Q: The target is an antibiotic biosynthesis monooxygenase from Sphingomonadales.

Target sequence: MLATFFEWRIRPGRETQFREGWDAMTRLLLKENSHGSALFTNEAGHFCAFARWPDRAARDAAFAALAGTEIAAGPYDAMRDAMEREVQRMDLDLVSDLWCPPAPDPVNGRTP

Starting binder: NESDLETKESAKELLREKYAEFKEEFPDAGVAQDLMFFAFELNRAKDLEERRETMEAFAEFLEEAAARQ

Folding the sequences together gives this model.
């Protein structure tokens, strides 16, 4: 299993715009064989994500399938316009998986 | 080819051809995220000149990526 780590510096005041674009893009990628992703912040206030894939070929095919498409244009532009810069990007190969996601939040039966 | 840059659709097709050629030679290079960047730059390009500039930047990017392999 592959994970890609991303770190972005977001233009001040554009955090919601980035998150909404990121959510929409991530949902599109789930339809293209993503194993999902999660979005975090670090102490510098940067957004960080771990995107999981079956392998590099699956990740590459998903991005290639969405590249330049009308369905991905809105989400992609929302993220790009909110982004000051990409701080880093790194591919990670799974060595050990003890990840235990939290139980779904029961409030209104919704998950993020 | 200048005729490939006359529309954003033909420019995106050229972009995908160059990406496919690169992937055939360097199948393990992780540049698909950068393909997205350049494809959506072509969507924003106003004219043939901006599409040319984007394709030149992509070619330069692929050369640098190849050197890292």
């Amino acid at each position: 299993m592959l994970a890609t780590f991303f770190e972005w510096r977001i233009r001040p005041g554009r955090e919601t715009q980035f998150r909404e674009g990121w959510d929409a893009m991530t949902r599109l990628l789930l339809k293209e064989n993503s194993h999902g992703s999660a979005l975090f912040t670090n102490e510098a206030g940067h957004f960080c994500a771990f995107a999981r894939w079956p392998d590099r070929a699956a990740r590459d095919a998903a991005f290639a399938a969405l590249a330049g498409t009308e369905i991905a244009a809105g989400p992609y532009d929302a993220m790009r316009d909110a982004m000051e810069r990409e701080v880093q990007r790194m591919d990670l190969d799974l060595v050990s998986d003890l990840w235990c996601p939290p139980a779904p939040d029961p409030v209104n039966g919704r998950t993020p | 080819n200048e005729s490939d840059l006359e529309t954003k659709e033909s420019a995106k097709e050229l972009l995908r051809e160059k990406y496919a050629e690169f992937k055939e030679e360097f199948p393990d290079a992780g540049v698909a995220q950068d393909l997205m960047f350049f494809a959506f730059e072509l969507n924003r390009a106003k004219d043939l000149e901006e599409r040319r500039e984007t394709m030149e930047a992509f070619a330069e990017f692929l050369e640098e990526a190849a050197a890292r392999q």

A: All structures and binding outcomes discussed here are computed predictions, not measurements.

Q: What does F40R do to the binder?

A: It ranks higher and becomes the template, the design on which further changes are made. Phenylalanine lay against target A67, G68, A72, A73 and Y76. Arginine keeps Y76 and forms salt bridges with target D77 and D81, which apparently outweighs sitting near positive target R80 and losing bridges from binder E41 and R44.

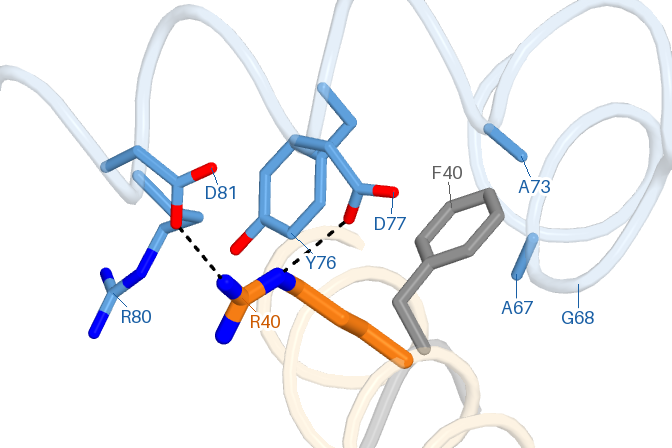
F40R beside target Y76, D77, R80 and D81, with the old side chain gray, the new one orange and target residues blue. Here and below, any dashes link polar atoms that lie close in one sampled model; the text follows the consensus of the predictions, so the two can differ.

Q: What about A32V/M36I/F37E?

A: That variant ranks far lower and is dropped. Binder V32 adds contacts with target F63 and A64, and E37 pairs with target R80, but I36 loses methionine's reach to target M25 and L66. Beta-branched valine and isoleucine may also suit the helix poorly, though no single change can be blamed.

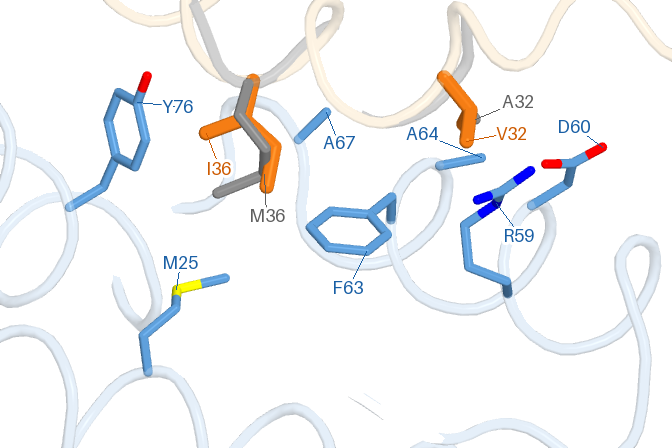
M36I and A32V with target M25, D60, F63, A64 and Y76.

Q: How does G30N/R40S/N43D fare?

A: It is predicted to boost binding and is the new template. In the binder's loop, N30 hydrogen-bonds to target R59, D91 and, through its backbone, R89, where glycine made little contact. Binder S40 trades arginine's salt bridges for hydrogen bonds to target D77 and R80, plausibly easing repulsion, and binder E41 regains its bridge to R80. D43 makes no lasting contact.

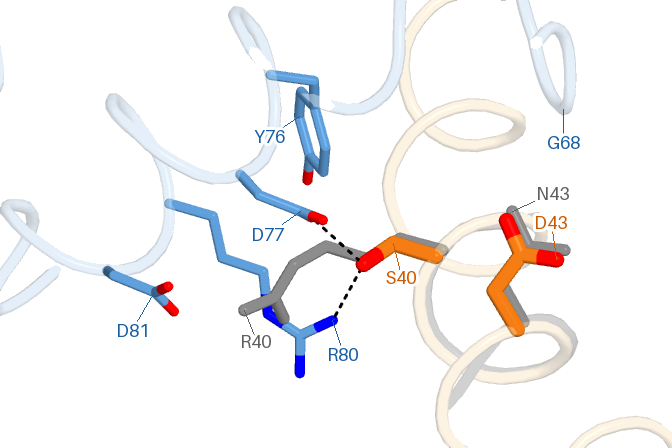
R40S and N43D near target G68, Y76, D77, R80 and D81.

Q: And A32S?

A: The ranking is about level, so the template stays. Alanine already rests against target D60, and serine adds a hydrogen bond to it, perhaps worth little more than the bonds to water it replaces.

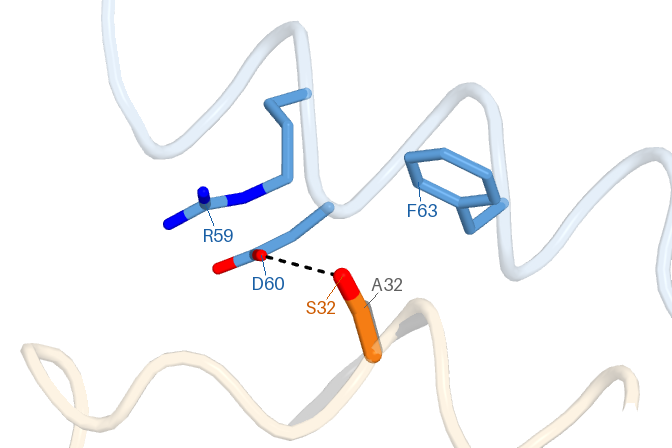
A32S alongside target R59, D60 and F63.

Q: What happens with E41D?

A: Predicted binding is essentially unchanged, and E41 is kept. The shorter aspartate has less surface against target R80 but still forms the salt bridge, suggesting that either acid can serve here.

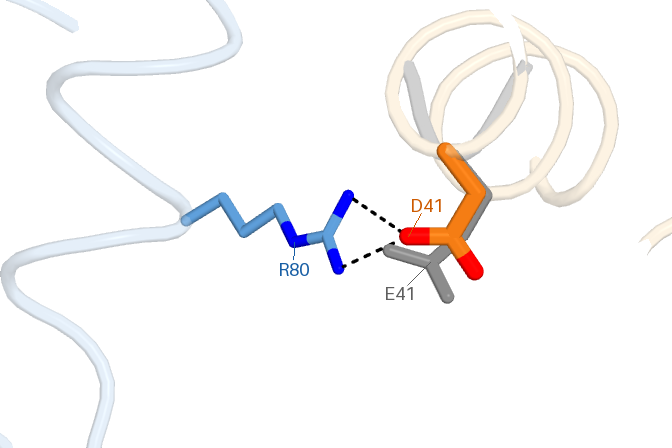
E41D facing target R80.

Q: Where does N30M/Q33Y rank?

A: About even with the template, which stands. Binder M30 gives up the side-chain hydrogen bonds to target R59 and D91, yet still touches both and keeps its backbone bond to target R89. Binder Y33 meets target F6 and F63, as glutamine does. Each change may be harmless, or their effects may cancel.

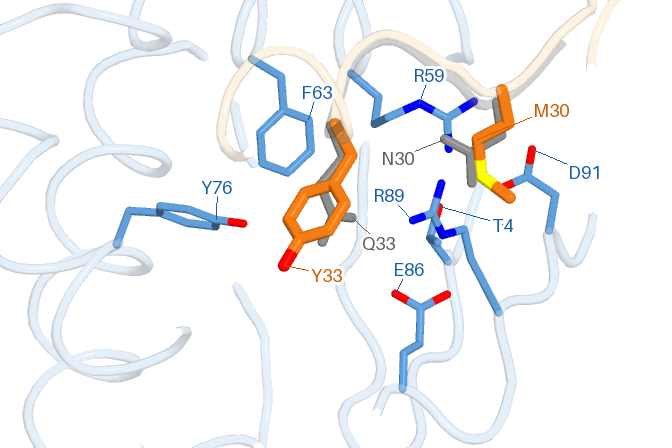
N30M and Q33Y among target R59, F63, R89 and D91.

Q: What is the prediction for F37N/A39G?

A: It is predicted to destabilize the complex greatly and is discarded. Binder N37 still engages target Y76 and R80, but G39 only grazes target G68, and binder N30, S40 and R44 each lose some packing. Asparagine and glycine are both poor helix formers, so a less stable binding helix is a possible cause.

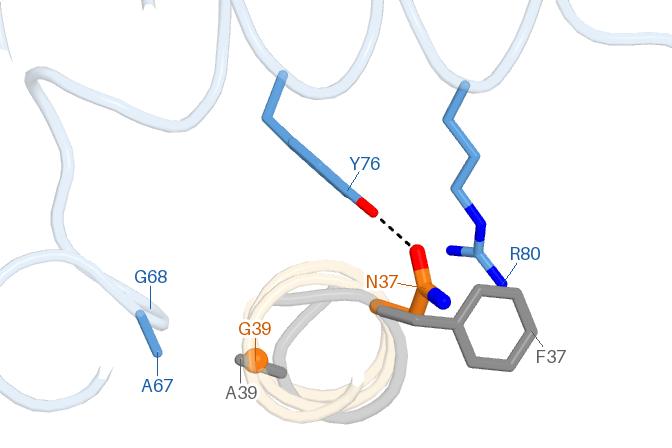
F37N and A39G with target A67, G68, Y76 and R80.

Q: How about R16W/K23N/D28E?

A: This ranks lower, leaving the template in place. Tryptophan cannot reproduce binder R16's hydrogen bonds to the backbone of target A64 and A67, and N23 loses lysine's salt bridge with target D60. Binder position 28 stays peripheral. The lost polar links probably account for the decline.

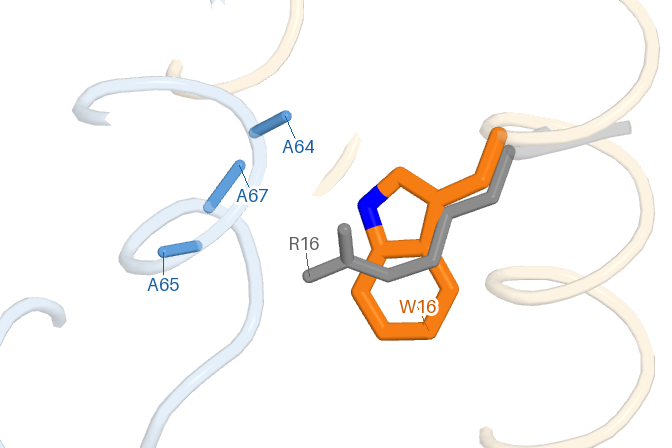
R16W next to target A64, A65 and A67.

Q: And R16K/Q33M/F37K?

A: The set is predicted to diminish binding and is not adopted. Binder K16 preserves the bonds to the target backbone, and M33 adds target Y76 to its contacts with F6 and F63. However, K37 loses the contact phenylalanine had with target R80, possibly through charge repulsion, and binder M36 slips off target L66.

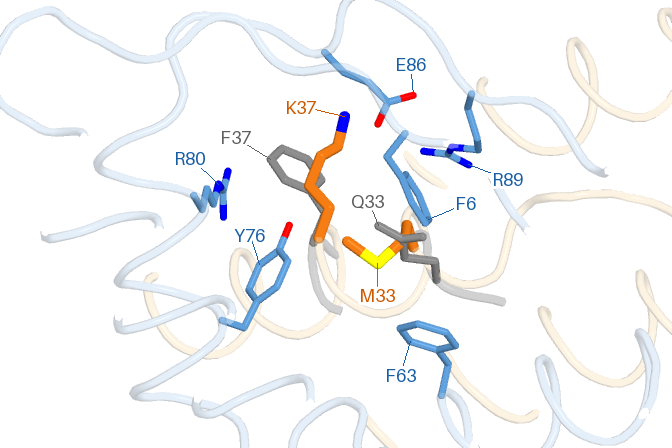
Q33M and F37K with target F6, F63, Y76 and R80.

Q: What comes of K23L/Q33M?

A: It is predicted to stabilize the complex and takes over as template. Binder M33 again reaches the target's aromatic F6, F63 and Y76, a natural setting for a flexible nonpolar side chain. L23 replaces the salt bridge to target D60 with simple contact, while binder Y19 settles against target D60 and A64 and hydrogen-bonds to the D60 backbone. Either change could supply the gain.

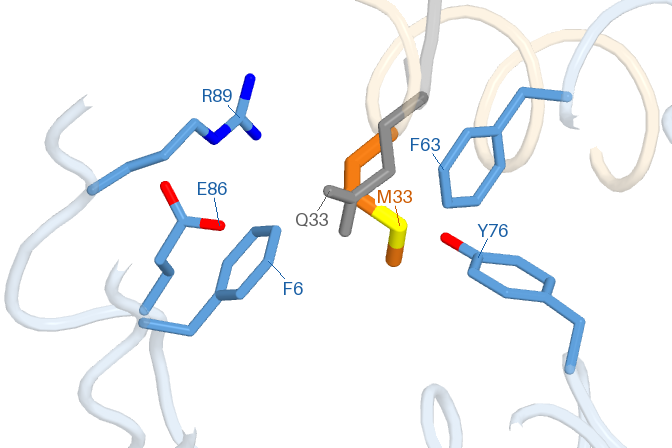
Q33M amid target F6, F63 and Y76.

Q: How does K12A/M33Q/R44I compare?

A: It ranks lower, so the template holds. Binder A12 lacks lysine's hydrogen bond to the backbone of target G68, Q33 lets go of target Y76, and I44 forfeits the salt bridges to target D77 and D81. Any of these losses could contribute.

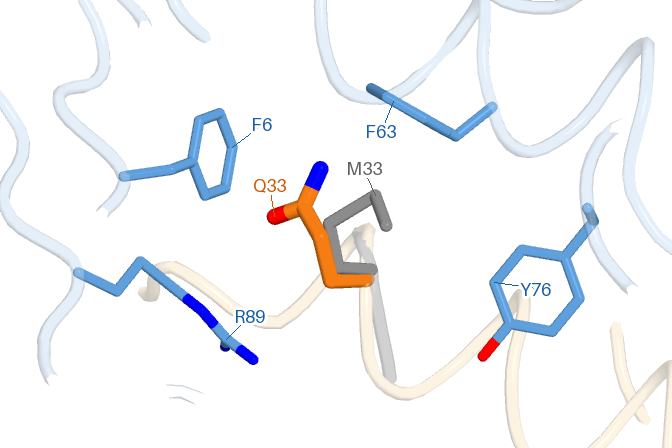
M33Q with target F6, F63, Y76 and R89.

Q: What does Y19V/F37E do?

A: It is predicted to diminish binding, and neither change is kept. Valine appears too short to reach target D60 and A64 as tyrosine does. Binder E37 exchanges phenylalanine's packing against target R80 for a salt bridge, while binder S40 loses its hydrogen bond to that arginine. A new charge pair does not guarantee a net gain.

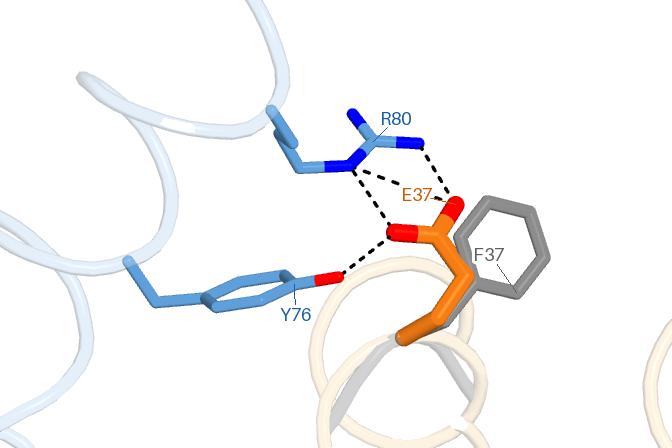
F37E beside target Y76 and R80.

Q: And D43E?

A: The ranking hardly moves, and D43 stays. Aspartate only brushes target A73 and glutamate finds no steady partner, consistent with a position at the fringe of the interface.

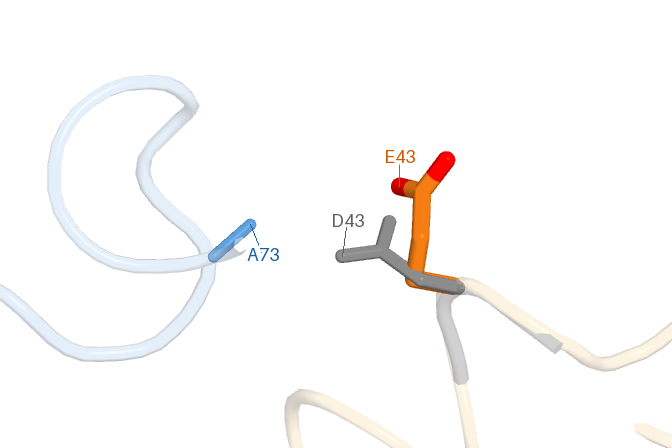
D43E near target A73.

Q: What about R16G/V31P/S40F?

A: That ranks far below the template and is set aside. Binder G16 loses the bond to the backbone of target A67, and P31 has no lasting contact. F40 swaps serine's hydrogen bonds to target D77 and R80 for the nonpolar patch it occupied at the start. The binder shifts on the target, and its K12 and Y19 lose their hydrogen bonds too. Added bulk or altered backbone flexibility might drive that movement.

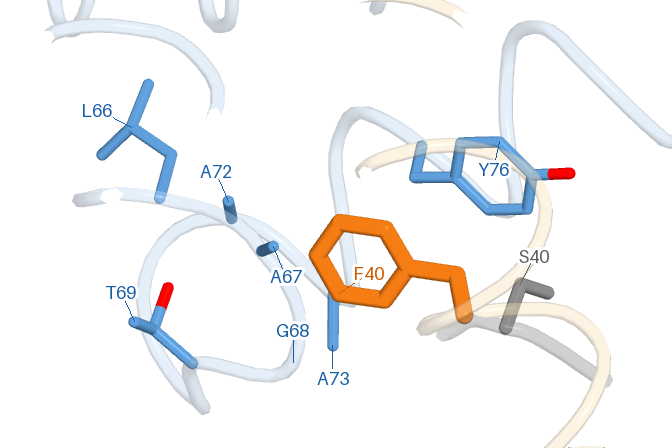
S40F with target A67, G68, A72, A73 and Y76.

Q: How does K12S/V31D/R44Y turn out?

A: It is predicted to destabilize the complex severely, so the template is retained. Binder S12 still touches target G68 but no longer bonds to its backbone. Y44 offers a hydrogen bond to target D81 in place of arginine's salt bridges. Although the backbone of binder D31 bonds to target D60, neighboring N30 loses its bonds to target R59 and D91. Weakening both ends of the interface together may explain the size of the drop.

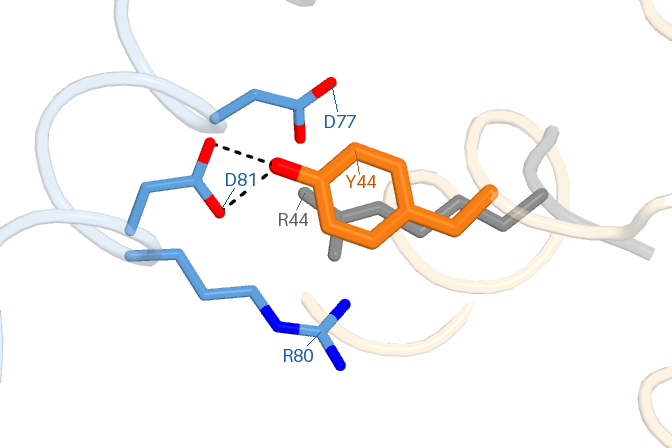
R44Y opposite target D77, R80 and D81.

Q: What is the effect of F37L?

A: Predicted binding is much the same, and F37 stays. Leucine keeps both the backbone hydrogen bond to target Y76 and the contact with target R80, so an aromatic ring seems unnecessary.

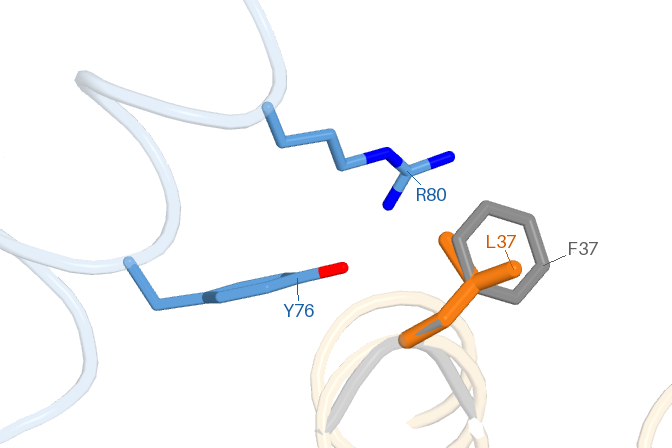
F37L alongside target Y76 and R80.

Q: Which design ranks highest overall?

A: The template carrying K23L/G30N/Q33M/F40S/N43D relative to the start. It ranks far higher than the starting binder, and its interface is predicted with confidence.

Its sequence: NESDLETKESAKELLREKYAEFLEEFPDANVAMDLMFFASELDRAKDLEERRETMEAFAEFLEEAAARQ

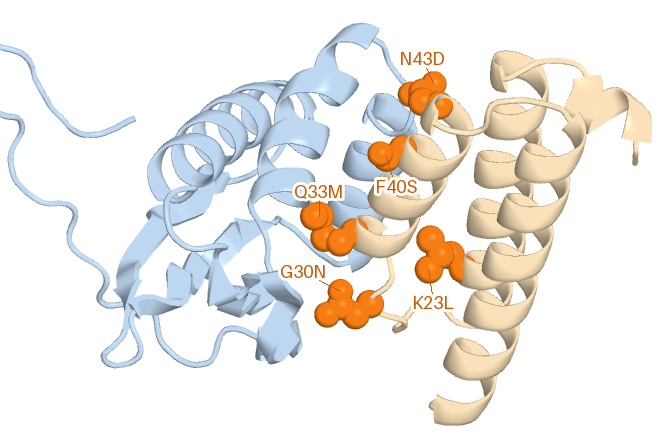
The whole final complex, with the target pale blue, the binder pale orange and side chains that differ from the start as orange spheres.

Q: What does this target want from a binder?

A: The predictions favor a helix with a nonpolar center: flexible methionines at binder 33 and 36 against target F63 and Y76, L35 and A39 against target A67, and phenylalanine or leucine at 37 alongside target R80.

Around that center, they favor polar partners. On one side, binder S40 hydrogen-bonds to target D77 and R80, either acid at 41 pairs with R80, and arginine at 44 bridges to target D77 and D81. On the other, binder N30 and D34 engage target R89, although a variant with methionine at 30 ranks similarly. From the adjacent helix, binder K12, R16 and Y19 provide long hydrogen-bond donors that reach the target backbone.

Serine at binder 32 and glutamate at 43 make little difference. The predictions disfavor variants that remove those long donors or R44, put a polar or charged residue at 37, combine beta-branched residues at 32 and 36, or introduce glycine or proline in or beside the binding helices. Those changes all come in groups, so their individual costs remain uncertain.